The target was a bacterial polymerase beta nucleotidyltransferase domain-containing protein.

Target sequence: MLKYGLPPDQIEKIQAIFAKYPQVKRVLLYGSRAKGDYRNGSDIDLTLLGESLDLAVQFDLENELDDLLLPYKIDLSIFQHIDNPSLLAHIQRVGLPFFVRSENVVQV

Starting nanobody binder, numbered sequentially along the chain: EVQLVESGGGLVQPGRSLTLSCAASGFTSGIDLMGWYRQAPGKQRELVAAINSGNLVYADSVKGRFTISRDNAKNSIYLQMNSLRPEDTALYYCAAFDTVTTPNYWGQGTQVTVSS

All structures and effects on binding were computed with a predictive model, and none was measured.

## Step 1: p.Asn104Ser

In the binder's CDR3, Asn104 lay against target Gln92 and hydrogen-bonded to its backbone. Once p.Asn104Ser was introduced, the nanobody became a weaker predicted binder, and the starting design was retained. The variant could not be placed reliably on the target, which left the cause unclear.

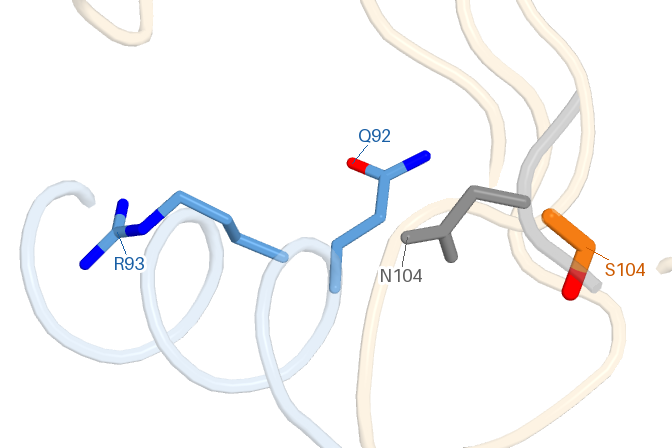
The p.Asn104Ser variant overlaid on the earlier pose, with the old side chain gray, the new one orange, and target Gln92 and Arg93 blue. Throughout, dashed lines are the polar contacts of just the one model drawn; the discussion ignores those that don't recur across predictions.

## Step 2: p.Asp32Ile

Binder Asp32, in CDR1, rested on target Leu49 and Phe79. The predicted effect of p.Asp32Ile was neutral for binding, and it was not kept. Isoleucine met the same residues, while binder Thr99 lost target Leu49. A more hydrophobic side chain apparently offered no net advantage, despite its nonpolar neighbors.

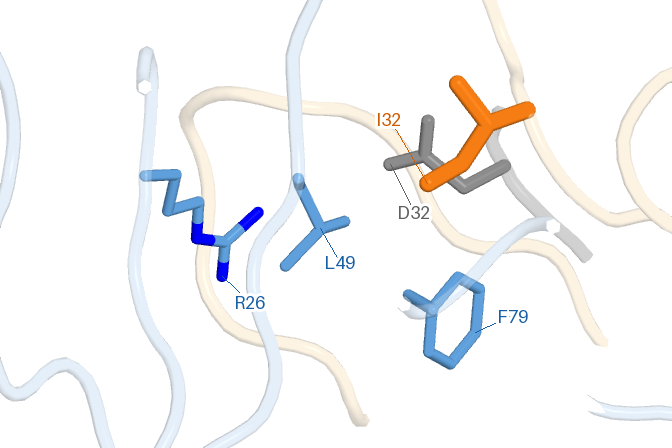
The p.Asp32Ile substitution beside target Arg26, Leu49 and Phe79.

## Step 3: p.Phe97Asn

Binder Phe97, in CDR3, contacted target Leu28, Phe79, Ile91 and Gln92. Relative to the best design so far, p.Phe97Asn gave a poorer predicted binder and was discarded. No dependable pose emerged, but a small polar amide was plausibly ill suited to this largely hydrophobic patch.

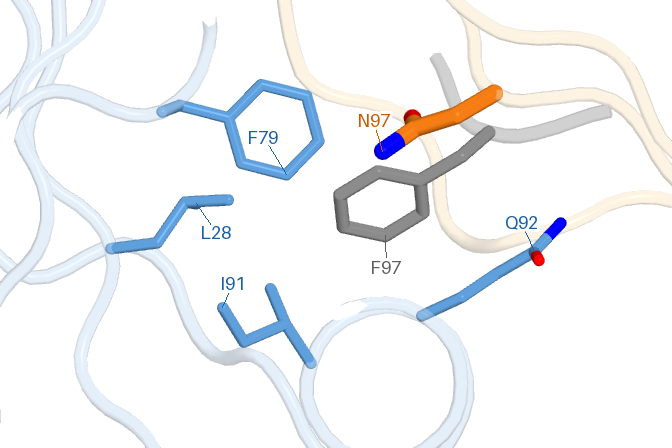
The p.Phe97Asn variant overlaid on the earlier pose, with target Leu28, Phe79, Ile91 and Gln92.

## Step 4: p.Phe97Tyr

The p.Phe97Tyr substitution added a hydroxyl to the binder ring occupying that same patch. Once it was introduced, predicted binding weakened, so phenylalanine stayed. The variant's placement was uncertain, although the hydroxyl may have been difficult to accommodate among nonpolar side chains.

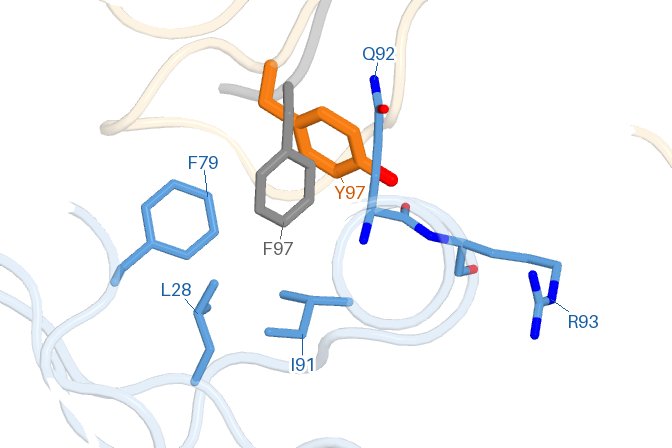
The p.Phe97Tyr variant overlaid on the earlier pose, with target Leu28, Phe79, Ile91, Gln92 and Arg93.

## Step 5: p.Phe97His

Next, p.Phe97His replaced binder Phe97 on this patch with a smaller, more polar ring. Its computed effect was neutral, and it was not adopted. Histidine kept target Phe79 and reached Leu49, giving up Leu28, Ile91 and Gln92. A compact aromatic ring may have been tolerated because it could find alternative packing.

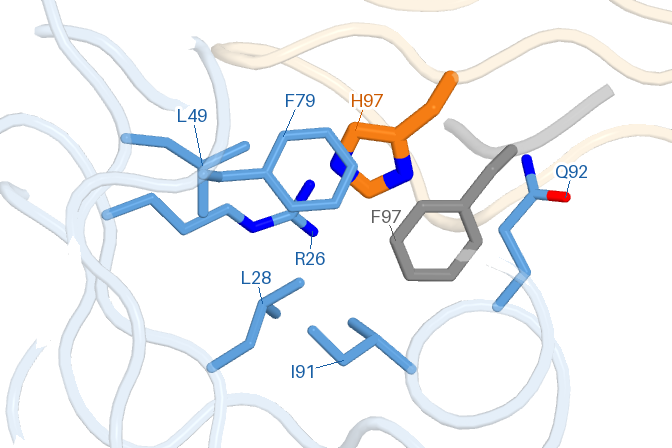
The p.Phe97His substitution among target Arg26, Leu28, Leu49, Phe79, Ile91 and Gln92.

## Step 6: p.Pro103Glu

Binder Pro103, in CDR3, had no persistent contact with the target. Relative to the starting design, p.Pro103Glu made the nanobody a far better predicted binder, and it was carried forward.

Glutamate formed no lasting contact either, but binder Thr99 gained target Phe79, and binder Thr102 gained target Gly95 and Leu96. The benefit therefore seemed indirect: removing proline's backbone constraint may have let the loop settle against the target.

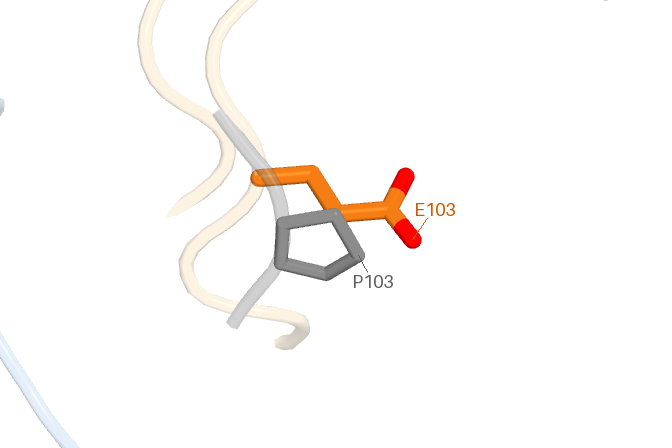
The p.Pro103Glu substitution, with no target residue near enough to be drawn.

## Step 7: p.Asn52Ser + p.Thr99Ile

Binder Asn52, in CDR2, hydrogen-bonded to the backbone of target Phe79 and Ile82 and lay against Phe79 and Leu88. In CDR3, Thr99 now hydrogen-bonded to target Arg26 and touched Leu49 and Phe79. Once p.Asn52Ser + p.Thr99Ile was introduced, modelled binding became weaker, and the pair was dropped.

Ser52 made no stable contact, and Ile99 retained only target Leu49. Binder Asn55 moved its hydrogen bond from the backbone of target Gln80 to that of Ile82, while binder Leu33 and Ser53 lost target Leu88 and Gln80, respectively. Either substitution could have contributed to the decline.

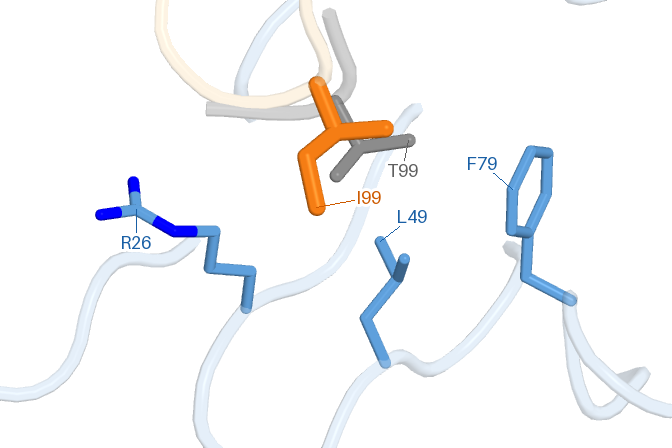
The p.Thr99Ile substitution beside target Arg26, Leu49 and Phe79.

## Step 8: p.Thr102Asn

Binder Thr102, in CDR3, lay along target Gly95, Leu96 and Pro97. The predicted effect of p.Thr102Asn was unfavorable, so threonine was retained. Asparagine hydrogen-bonded to the backbone of target Gly95 and kept Pro97 but lost Leu96, suggesting that close fit mattered more here than an added polar bond.

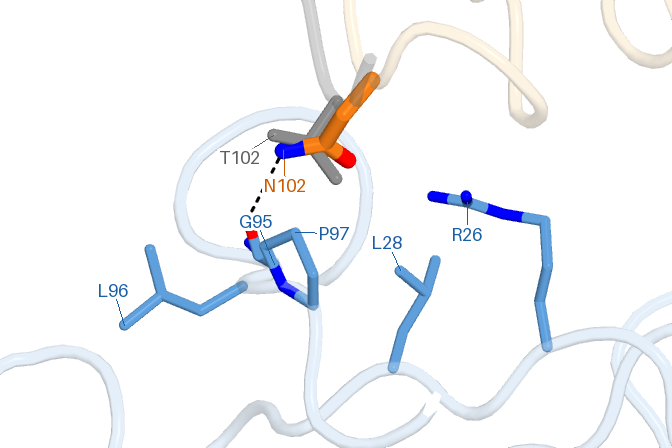
The p.Thr102Asn substitution near target Gly95, Leu96 and Pro97.

## Step 9: p.Leu33Ile + p.Thr102Leu

Binder Leu33, in CDR1, touched target Phe79 and Leu88, while binder Thr102 covered target Gly95 to Pro97. Compared with the best design so far, p.Leu33Ile + p.Thr102Leu produced a poorer predicted binder and was set aside.

Ile33 exchanged target Phe79 for Gln92, and Leu102 exchanged target Gly95 for Leu28. Binder Phe97 lost target Leu28 and Ile91, and framework Tyr37 lost its packing against target Gln92. The altered shapes may have displaced these neighbors, although the two effects could not be separated.

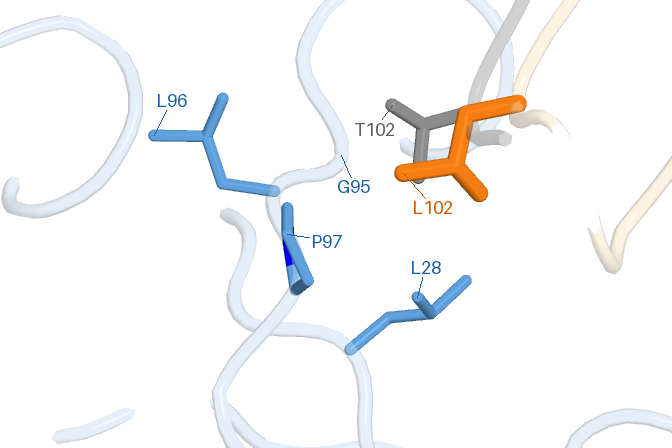
The p.Thr102Leu substitution with target Leu28, Gly95, Leu96 and Pro97.

## Step 10: p.Met34Val + p.Asn104Ser

Binder Met34, in CDR1, made no consistent target contact, whereas binder Asn104 now lay against target Gln92 and hydrogen-bonded to both its backbone and side chain. Once p.Met34Val + p.Asn104Ser was introduced, the nanobody became a tighter predicted binder, and both substitutions were carried forward alongside p.Pro103Glu.

Ser104 preserved those interactions and Val34 added none, so the contacts did not explain the gain. Because serine alone had been unfavorable in the starting design, its effect may have depended on Glu103 or Val34, or valine may have supplied the benefit.

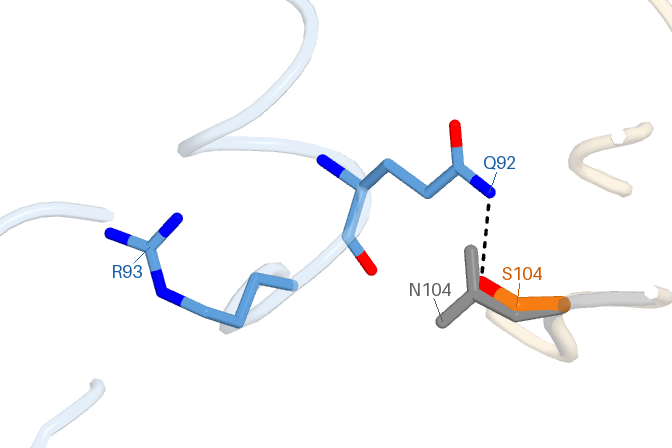
The p.Asn104Ser substitution beside target Gln92 and Arg93.

## Step 11: p.Asn52Asp + p.Phe97Leu

Binder Asn52 still bonded to the backbone of target Phe79 and Ile82, and binder Phe97 now rested on target Leu28, Ile91 and Gln92. The computed effect of p.Asn52Asp + p.Phe97Leu was unfavorable, and neither was kept.

Asp52 touched target Phe79, Gln80 and Leu88 without the backbone bonds. Leu97 retained only target Gln92, with which binder Ser104 kept just its backbone bond. New contacts from binder Ala96, Thr99 and Thr102 evidently did not compensate. A charge beside nonpolar residues and the loss of the ring were both plausible causes.

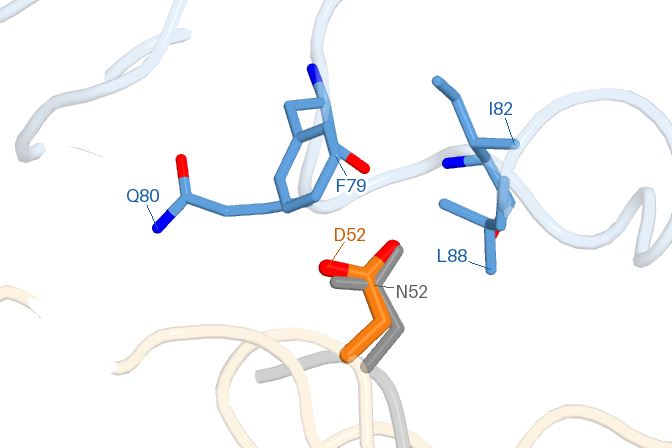
The p.Asn52Asp substitution among target Phe79, Gln80, Ile82 and Leu88.

## Step 12: p.Asn52Ile + p.Phe97Trp

The same binder residues, Asn52 at the target backbone and Phe97 on the hydrophobic patch, were replaced in p.Asn52Ile + p.Phe97Trp. Relative to the best design so far, this gave a poorer predicted binder, which was discarded.

Ile52 contacted target Phe79 and Leu88 without hydrogen bonds, and Trp97 added target Phe79 to the old ring's partners. Framework Leu47 gained target Leu88, but binder Leu33 lost target Phe79, and binder Thr102 lost target Gly95 and Leu96. Crowding by tryptophan was possible, although its role was not isolated.

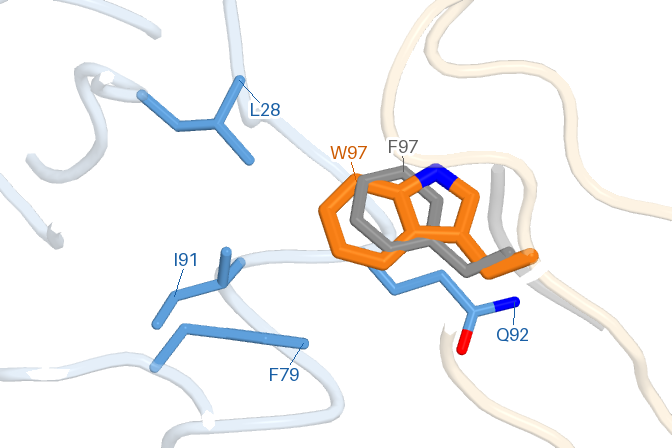
The p.Phe97Trp substitution with target Leu28, Phe79, Ile91 and Gln92.

## Step 13: p.Tyr58Arg

Binder Tyr58, in CDR2, only grazed target Pro85. With p.Tyr58Arg introduced, predicted binding was neither tighter nor weaker, and tyrosine stayed. Arginine made equally marginal contact, consistent with a tolerant position at the rim of the interface.

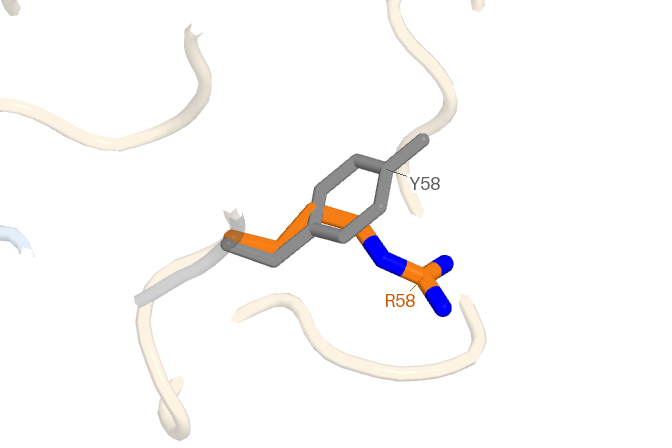
The p.Tyr58Arg substitution, with no target residue close enough to be shown.

## Step 14: p.Tyr58Arg + p.Phe97Pro

This step combined the substitution near target Pro85 with replacement of the binder ring lying on target Leu28, Ile91 and Gln92. The predicted effect of p.Tyr58Arg + p.Phe97Pro was strongly unfavorable, and the pair was rejected.

The complex could not be modelled with confidence. Since p.Tyr58Arg alone had been neutral, proline was the likely cause, perhaps because it both removed aromatic packing and constrained the CDR3 backbone.

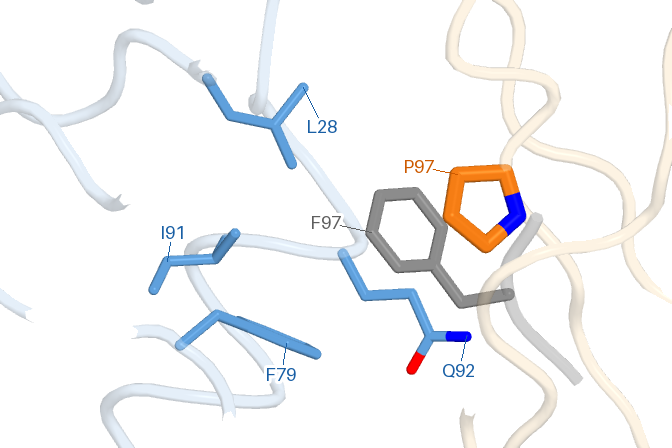
The p.Phe97Pro substitution with target Leu28, Phe79, Ile91 and Gln92.

## Step 15: p.Asn52Val

Binder Asn52 combined hydrogen bonds to the target backbone with packing against target Phe79 and Leu88. Relative to the best design so far, p.Asn52Val gave an equivalent predicted binder and was not adopted.

Valine kept only the packing, while binder Leu47 gained target Leu88 and binder Thr99 gained target Leu28. The hydrogen bonds thus appeared dispensable when a compact nonpolar side chain and additional packing took their place.

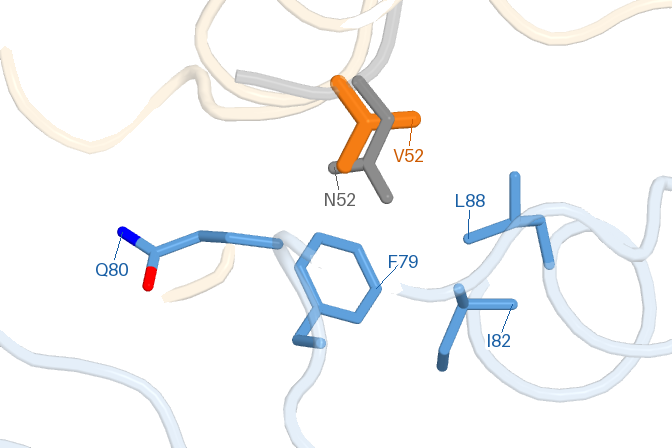
The p.Asn52Val substitution among target Phe79, Gln80, Ile82 and Leu88.

## Step 16: p.Leu33Trp + p.Ala59Val

Binder Leu33 sat against target Phe79 and Leu88, and Ala59, in CDR2, merely brushed target Pro85. Once p.Leu33Trp + p.Ala59Val was introduced, the nanobody was predicted to bind more weakly, and the pair was dropped.

Val59 remained peripheral. Trp33 kept leucine's partners, reached target Gln80 and hydrogen-bonded to the backbone of target Phe79, while binder Asn52 shifted its bond from that residue to Gln80. Binder Leu47 and Phe97 gained packing, but binder Asp32 lost a salt bridge to target Arg26, and binder Tyr37 lost packing against target Gln92. The bulky indole may have disturbed its neighbors, although a contribution from valine could not be excluded.

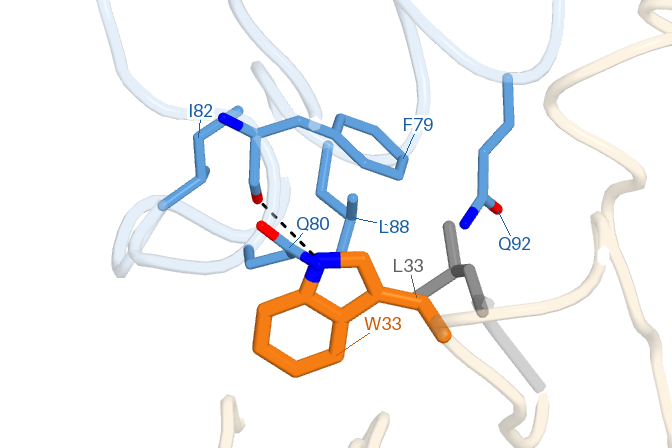
The p.Leu33Trp substitution with target Phe79, Gln80, Ile82, Leu88 and Gln92.

## Step 17: p.Asn52Leu + p.Ser104Asn

Binder Asn52 hydrogen-bonded to target Phe79 and Ile82, and binder Ser104 to target Gln92. The computed effect of p.Asn52Leu + p.Ser104Asn was unfavorable, and neither was retained.

Leu52 touched target Phe79, Gln80 and Leu88 without hydrogen bonds, while Asn104 reproduced serine's contacts. Binder Leu47 and Phe97 gained target Leu88 and Phe79, respectively. Valine had lost the same bonds without penalty, so leucine's greater size or the reversion at position 104 seemed a likelier explanation.

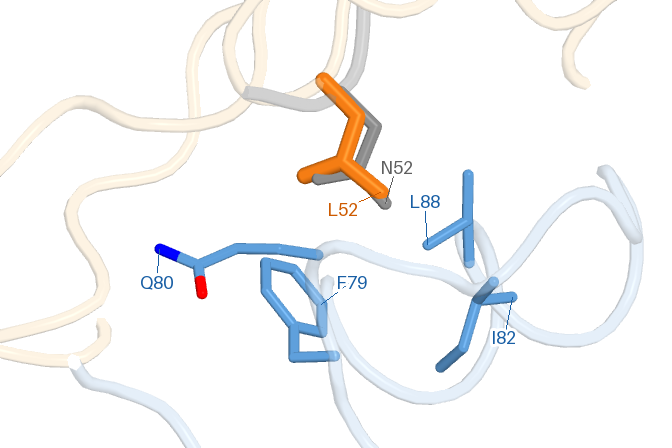
The p.Asn52Leu substitution among target Phe79, Gln80, Ile82 and Leu88.

## The resulting design and the target's preferences

The best design overall carried p.Met34Val + p.Pro103Glu + p.Asn104Ser and was predicted to bind far better than the starting nanobody, through a confidently modelled interface.

Final sequence: EVQLVESGGGLVQPGRSLTLSCAASGFTSGIDLVGWYRQAPGKQRELVAAINSGNLVYADSVKGRFTISRDNAKNSIYLQMNSLRPEDTALYYCAAFDTVTTESYWGQGTQVTVSS

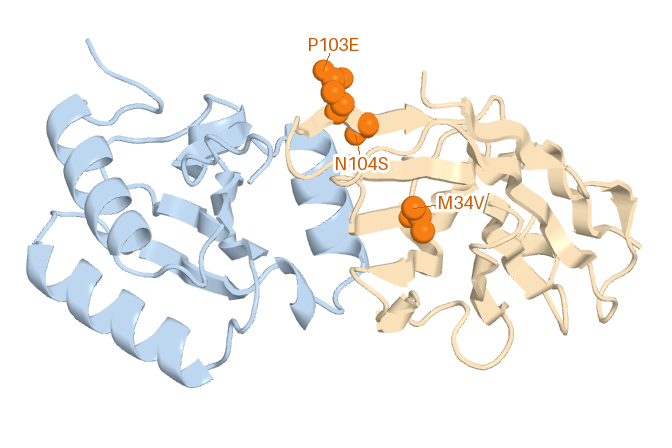
The final complex, with the target pale blue, the binder pale orange and the side chains from p.Met34Val + p.Pro103Glu + p.Asn104Ser as orange spheres.

The predictions favored moderately sized side chains over the target's hydrophobic surface. Binder Leu33 and Asn52 covered target Phe79 and Leu88, binder Phe97 covered target Leu28 and Ile91, and binder Leu47 and Val57 met target Pro85. Binder position 97 suited a compact aromatic ring, either phenylalanine or histidine, and position 52 accepted asparagine or valine. At position 102, threonine fared best along target Gly95 to Pro97.

Polar contacts surrounded this core. Binder Asp32 and Thr99 engaged target Arg26, binder Tyr37 and Ser104 hydrogen-bonded to target Gln92, and binder Asn55 bonded to the backbone of target Gln80. The largest predicted gain nevertheless came without direct contact, from glutamate replacing proline at binder position 103. Val34 and Ser104 were then favored as a pair.

The predictions argued against asparagine, tyrosine and probably proline at binder position 97, asparagine at 102, and serine at 104 as a lone change to the starting design. Tryptophan at 33 or 97 and the other replacements at 33, 52, 97, 99 and 102 were disfavored only in pairs, which made the case against each less certain. Added contacts often came at the expense of neighboring ones, whereas the favored substitutions preserved the existing interface.